The target is an alpha/beta hydrolase from Nocardia, possibly a single domain of it.

Target sequence: MYFEEFDSPGALSLDTAEALHDVAGRYSSTIVITANAHSVHAPLLPLCWEDLGIDAGTTVTVTADNGHYPPDIEDRRALGEFVSRFRQLTAPGAR

Starting nanobody, numbered sequentially along its chain: QVQLVESGGGMVQPGGSLRLSCAASGFTFSNYFMSWVRRAPGKGPEWVSTISRDGSRINYADSVKGRFTISRDNAKNTLYLQMNSLKPEDTALYYCAALLIDSPLGHWGQGTQVTVSS

Backbone model:
Amino acid sequence: MYFEEFDSPGALSLDTAEALHDVAGRYSSTIVITANAHSVHAPLLPLCWEDLGIDAGTTVTVTADNGHYPPDIEDRRALGEFVSRFRQLTAPGAR
Amino acid sequence: QVQLVESGGGMVQPGGSLRLSCAASGFTFSNYFMSWVRRAPGKGPEWVSTISRDGSRINYADSVKGRFTISRDNAKNTLYLQMNSLKPEDTALYYCAALLIDSPLGHWGQGTQVTVSS
């Protein structure tokens, strides 16, 4: 299992939740986002992003596990792309 | 034990319809978000649709909006996918997933094959 912890540059929106859902969907990895004592599987983000309560400065933990294409390596790639895209989409001045 | 069993797959011509079912047992179905996921040969998974616990919130992938309808019957522990206007690119193994928030637990079915060809 791989994880990253970081402060979110900004709030989520429905549009950013849908974009992150699409990123996670490229991988067989199980991706989970945790913030404000709530955890949401990435496929649920379009329905549940508000439960995370993410604003600028919120501490976010993302985990990636159980990727099969190939084992170990996929989880690291999936985590890296997901977190990079998260920061990009939530940065000030982004959409 | 926990089981998710999909059914309703088969061969169909382009423009046709199929209705998939996912029968759940061994867990409290009404507590779970439910999804349909498909995997075409040589491709990664695609999350087709997700429905909230009480059915009040639904999401669809752009590729299926307007053609597919997800629903659930919590009294029968069953998830459904009505697939209309089927296209060859809808050919895939379709399976259901049960997910929670605030838990690492998830359950997966083994899938039912849908083949759309002339």

Every structure and binding effect described here is inferred by computation, and none has been measured.

Problem: What happens when the nanobody receives Ile101→His and Ser103→Lys, both in CDR3?

Solution: The variant is expected to be a much weaker binder than the starting design. Originally, Ile101 rests against target Cys48, and the backbone of Ser103 hydrogen-bonds to target His41. The variant has no reliable modelled pose, and neither mutation can be blamed separately.

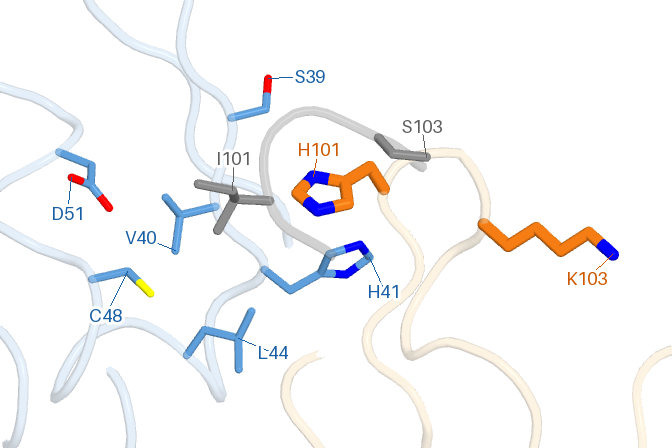
Ile101→His and Ser103→Lys are overlaid on the earlier pose near target His41 and Cys48, with old side chains gray, new ones orange and target residues blue. Only one of the repeated predictions is pictured each time, with dashes for its possible hydrogen bonds; the text goes by what most predictions agree on, which may be fewer bonds.

Problem: How does Asn59→Leu in CDR2 compare with the starting design?

Solution: It is strongly disfavored by the calculation. Asn59 lies against target Pro46, on a helix. Leucine might seem a natural partner for that nonpolar ring, but the variant cannot be placed with confidence, so contacts offer no explanation.

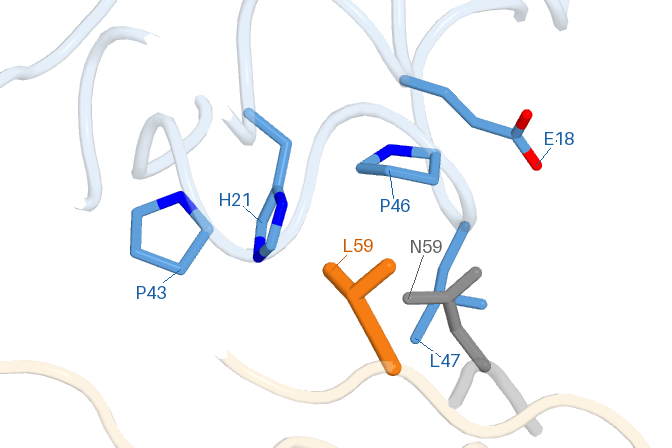
Asn59→Leu is shown with target Pro43, Pro46 and Leu47.

Problem: What does Asn59→Met do at the same position?

Solution: It is predicted to be very harmful. The short polar amide beside target Pro46 becomes a longer, flexible, nonpolar chain, whose contacts are uncertain. In this background, added hydrophobicity at position 59 is apparently not enough.

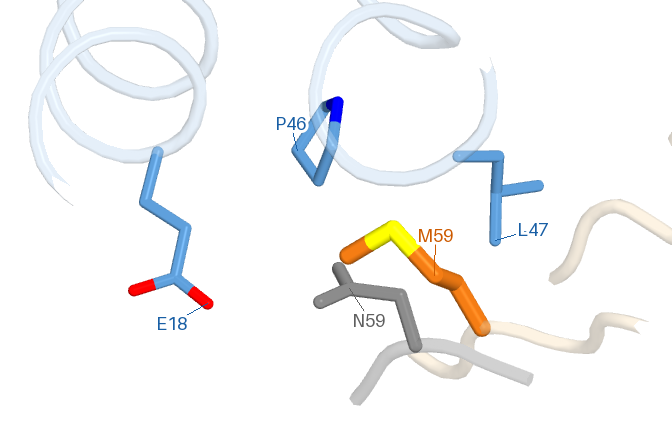
Asn59→Met is shown with target Glu18, Pro46 and Leu47.

Problem: What follows from pairing Phe33→Val in CDR1 with Ile58→Val in CDR2?

Solution: The pair is expected to reduce affinity sharply. Phe33 covers a hydrophobic helical patch formed by target Leu44, Leu47 and Cys48, while Ile58 only grazes Leu47. Valine is probably too short to replace the ring, although no dependable pose emerges and the mutation at 58 may also contribute.

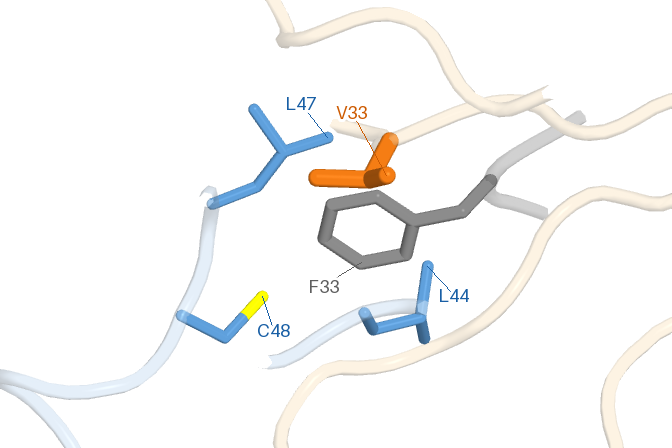
Phe33→Val is shown with target Leu44, Leu47 and Cys48.

Problem: How does the nanobody fare with Arg57→Lys in CDR2 and Ile101→Lys in CDR3?

Solution: This combination is computed to be highly unfavorable. Arg57 lies along target Leu47 and hydrogen-bonds to its backbone, and Ile101 touches target Cys48. Lysine lacks arginine's broad hydrogen-bonding group at 57 and brings charge to a nonpolar contact at 101. Either could matter, but the new arrangement is unresolved.

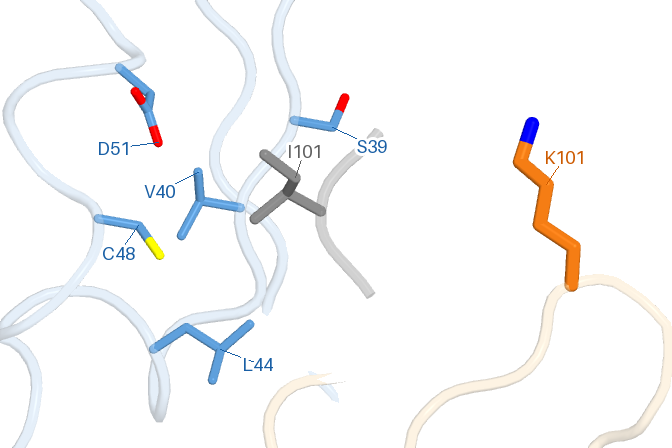
Ile101→Lys is overlaid on the earlier pose near target Leu44, Cys48 and Asp51.

Problem: What is the effect of Phe33→Ile in CDR1 together with Ser52→Ile in CDR2?

Solution: A far weaker binder is expected. The ring over target Leu44, Leu47 and Cys48 is removed, and a small serine at the edge of Leu47 becomes bulky. No trustworthy pose results. Both new side chains are hydrophobic, which suggests that shape matters here as well.

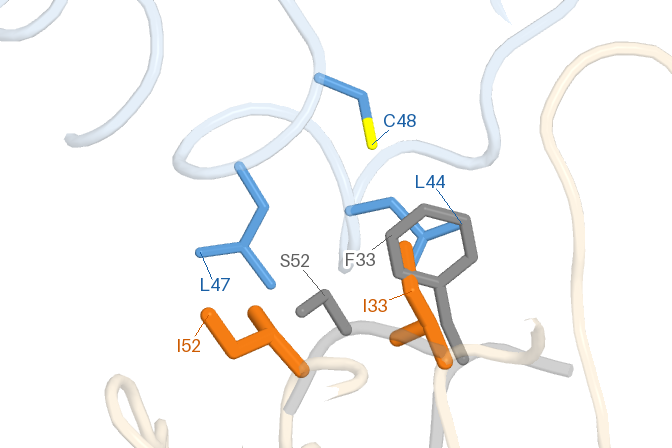
Phe33→Ile and Ser52→Ile are shown with target Leu44, Leu47 and Cys48.

Problem: What does Asp102→Ser do in CDR3?

Solution: It is predicted to be harmful. Asp102 leans on target His38 and hydrogen-bonds to it, and both its backbone and side chain bond to the backbone of target Ser39. Serine, shorter and uncharged, may not reach the same partners, though its placement is uncertain.

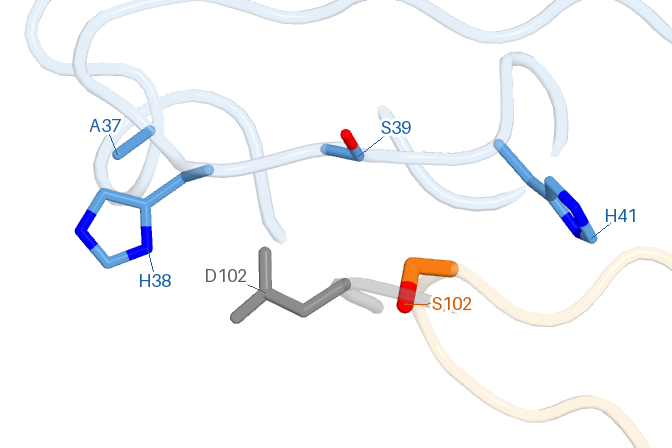
Asp102→Ser is shown with target Ala37, His38, Ser39 and His41.

Problem: How does Leu99→Phe in CDR3 turn out?

Solution: The calculation disfavors it. Leu99 fits against target His41, Pro43 and Leu44, where a strand leads into a helix. A rigid aromatic ring may fit this spot poorly, but there is no reliable pose to confirm that.

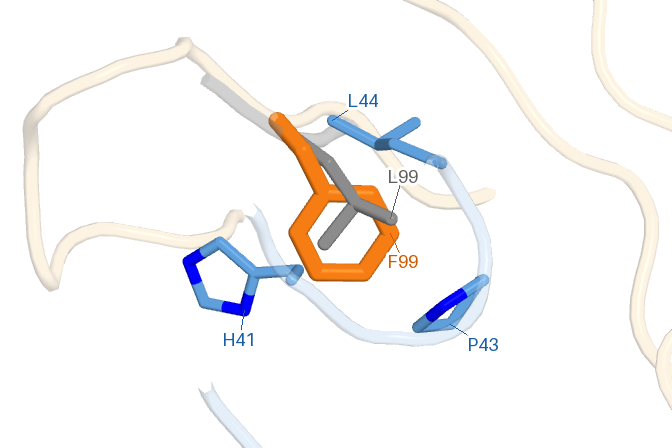
Leu99→Phe is shown with target His41, Pro43 and Leu44.

Problem: What happens with Ile51→Tyr in CDR2?

Solution: The mutation is expected to reduce affinity. Ile51 has only marginal contact with target Leu47, and the tyrosine's contacts cannot be assigned, so the interface does not explain the result. This position usually faces the nanobody's core, where a larger residue could disturb the loop.

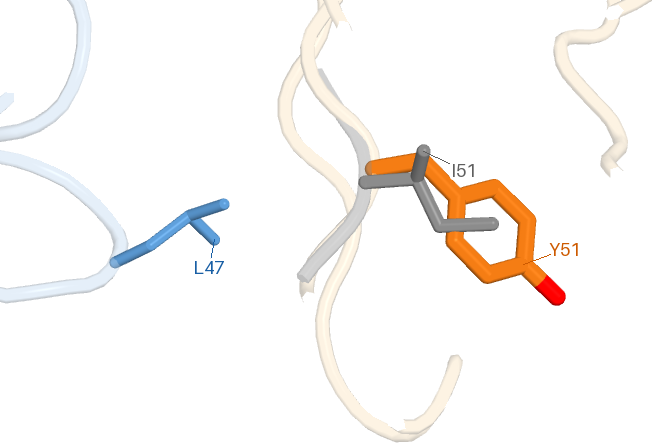
Ile51→Tyr is shown with target Leu47.

Problem: What is the effect of Leu105→Glu in CDR3?

Solution: The variant is expected to be a stronger binder and becomes the best design so far. Leucine and glutamate alike only brush target His41. Elsewhere, binder Asp102 stops packing against target His38 while keeping its hydrogen bond, and binder Ser103 loses its backbone bond to His41. These losses do not explain the gain; perhaps a charged side chain suits this edge of the interface.

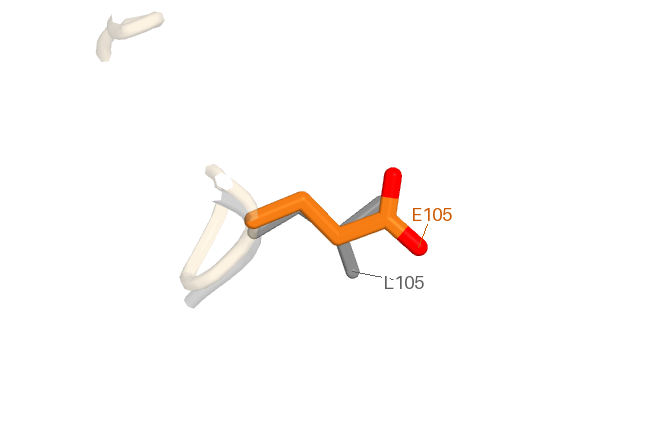
Leu105→Glu is shown, with no target residue near enough to draw.

Problem: With Glu105 carried forward, what does Ser103→Gln do in CDR3?

Solution: It is computed to be unfavorable relative to the best design so far. Ser103 now scarcely meets target His41, whereas Gln103 forms a backbone hydrogen bond to it. The contacts do not account for the outcome, and they show that an added hydrogen bond need not improve a design.

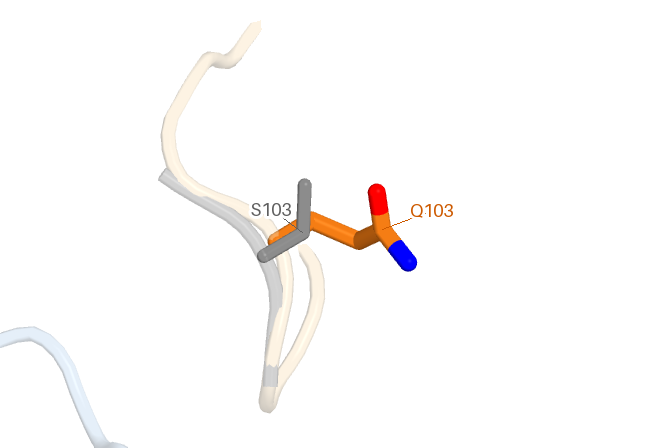
Ser103→Gln is shown, with no target residue within drawing range.

Problem: How do Asp102→Ser and Ser103→Arg act together in CDR3?

Solution: They are predicted to be very harmful. The aspartate that bonds to target His38 and Ser39 is removed, and a long cationic side chain replaces the serine near target His41. The pose becomes uncertain. Asp102→Ser is disfavored alone in the starting design, so it plausibly bears part of the cost.

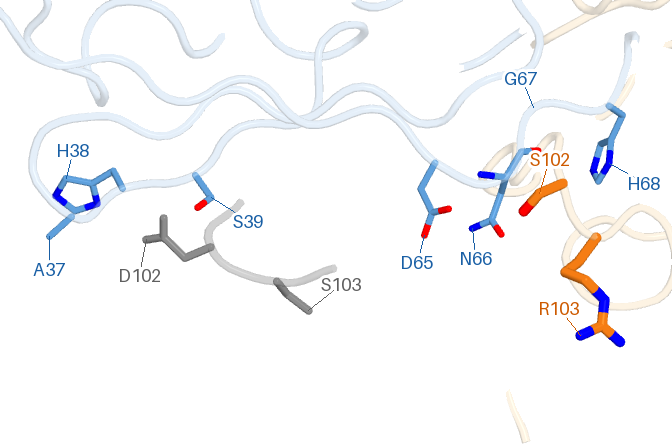
Asp102→Ser and Ser103→Arg are overlaid on the earlier pose near target His38, Ser39 and Asp65.

Problem: What follows from Gly106→Ile in CDR3?

Solution: It is expected to enhance affinity greatly, and it joins Glu105 in the best design so far. Glycine makes no lasting target contact, while isoleucine packs against target His41. Binder Ser103 also regains its backbone hydrogen bond to that histidine. The new side chain probably adds buried surface and may steady the loop by replacing a flexible glycine.

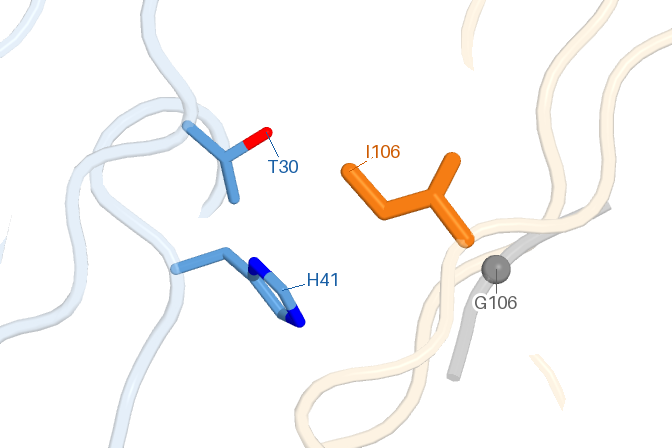
Gly106→Ile is shown with target Thr30 and His41.

Problem: How does this design respond to Asn59→Leu in CDR2 plus Ile106→Gln in CDR3?

Solution: The pair is favored by the calculation, and both mutations are carried forward. Leu59 keeps the contact with target Pro46 and extends it to Leu47. Gln106 still lies against target His41, and it also touches and hydrogen-bonds to target Thr30, a suitable polar partner for an amide.

Other contacts shift too. Binder Pro45 moves from target Ser28 to Arg26, binder Trp47 reaches target Gly25, and the backbone of binder Glu105 bonds to target His41. Binder Arg39 loses a hydrogen bond to target Tyr69, and binder Ile101 leaves target Cys48. Asn59→Leu alone is strongly disfavored in the starting design, so its effect may depend on context, and neither mutation can take sole credit.

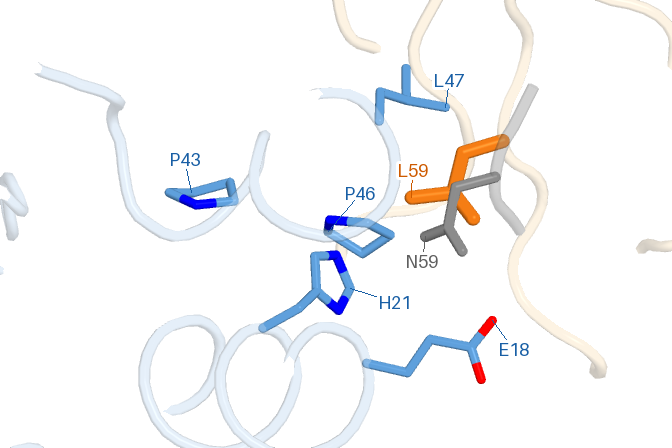
Asn59→Leu is shown with target His21, Pro43, Pro46 and Leu47.

Problem: What does Ile58→Glu in CDR2 do to the best design so far?

Solution: The result is expected to be a much weaker binder. Ile58 only skims target Leu47, and glutamate has no consistent target contact. Binder Gln106 stops packing against target Thr30, binder Trp47 shifts from target Gly25 to His21, and binder Arg39 and Pro45 regain their links to target Tyr69 and Ser28. The cost may therefore be indirect, arising from how the nanobody sits.

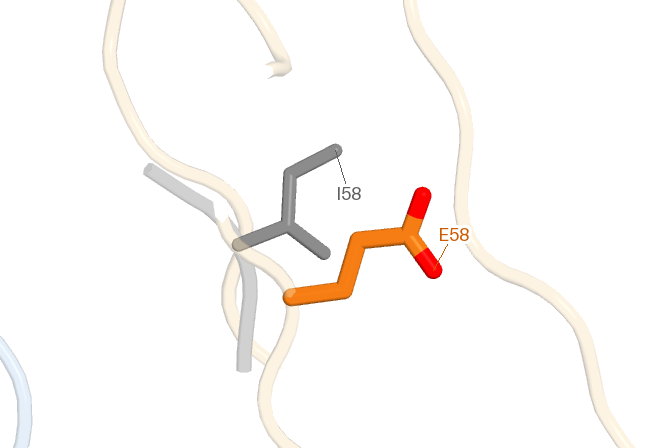
Ile58→Glu is shown, with no target residue close enough to appear.

Problem: What happens with Phe33→Ser alone in CDR1?

Solution: It is computed to be highly unfavorable. A small polar side chain replaces the ring covering target Leu44, Leu47 and Cys48, and no convincing pose remains. This variant isolates position 33 and supports the inference that the patch needs a broad hydrophobic partner.

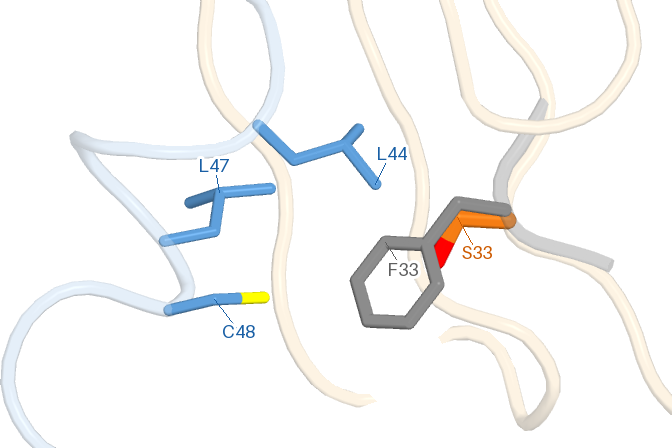
Phe33→Ser is overlaid on the earlier pose near target Leu44, Leu47 and Cys48.

Problem: How do Thr50→Phe in CDR2 and Glu105→Thr in CDR3 fare?

Solution: Together they are expected to reduce affinity greatly. Thr50 touches target Leu47, whereas Phe50 reaches target His21, Pro43 and Leu44. Thr105 keeps the backbone bond to target His41. Meanwhile binder Pro45, Trp47 and Gln106 lose their packing against target Arg26, Gly25 and Thr30, respectively. The ring may wedge the surfaces apart, but losing the glutamate could also matter.

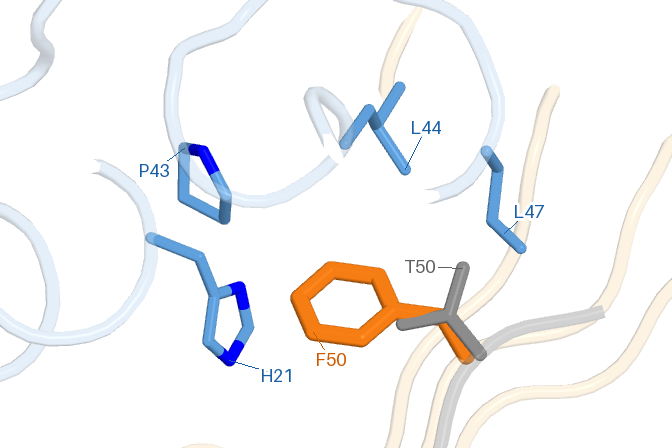
Thr50→Phe is shown with target His21, Pro43, Leu44 and Leu47.

Problem: What is the effect of Leu99→Ile in CDR3?

Solution: The calculation strongly disfavors it. Leu99 sits against target His41 and Leu44, and the isoleucine variant cannot be positioned reliably. The two residues match in size but branch differently. With phenylalanine also disfavored, the site seems to depend on leucine's particular shape.

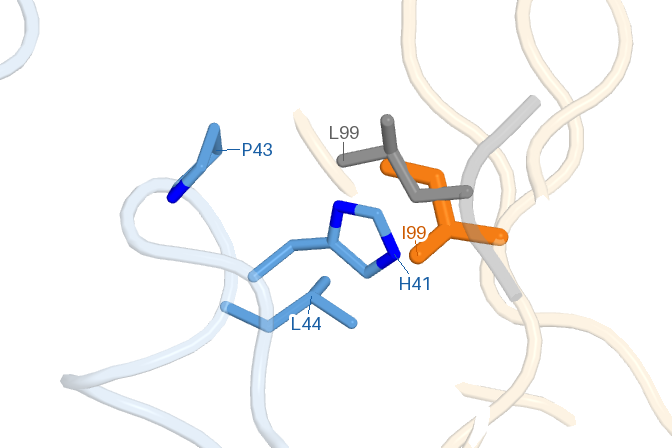
Leu99→Ile is shown with target His41, Pro43 and Leu44.

The highest-ranked design in the series carries Asn59→Leu, Leu105→Glu and Gly106→Gln, and it is expected to be a much stronger binder than the starting nanobody, with a confidently modelled interface.

Final sequence: QVQLVESGGGMVQPGGSLRLSCAASGFTFSNYFMSWVRRAPGKGPEWVSTISRDGSRILYADSVKGRFTISRDNAKNTLYLQMNSLKPEDTALYYCAALLIDSPEQHWGQGTQVTVSS

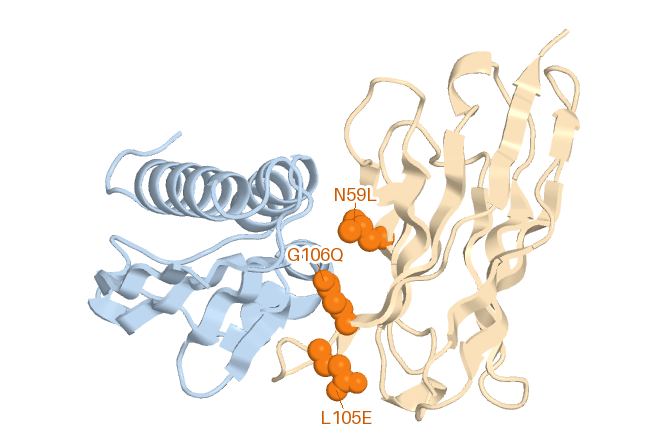
The final complex is shown with the target pale blue, the binder pale orange and the side chains that differ from the start as orange spheres.

Against this target, the predictions favor hydrophobic cover for the helical stretch from Pro43 to Cys48. On the binder, that means an aromatic Phe33, leucine at 99, a compact Thr50, and Arg57 bonding to the backbone of target Leu47. Framework Pro45 and Trp47 extend the contact to target Arg26 and Gly25. Leucine at 59 is favored only in the company of Glu105 and Gln106.

Along the target's strands, the predictions favor hydrogen bonds from CDR3: Asp102 to target Ser39, and the backbones of Leu100, Ser103 and Glu105 to target His41. They prefer serine at 103, glutamate over leucine at 105, and a side chain at 106 that reaches His41, with glutamine also engaging target Thr30. They disfavor shrinking binder Phe33 or Asp102, reshaping Leu99, and placing tyrosine at 51 or glutamate at 58, even though those last positions hardly meet the target.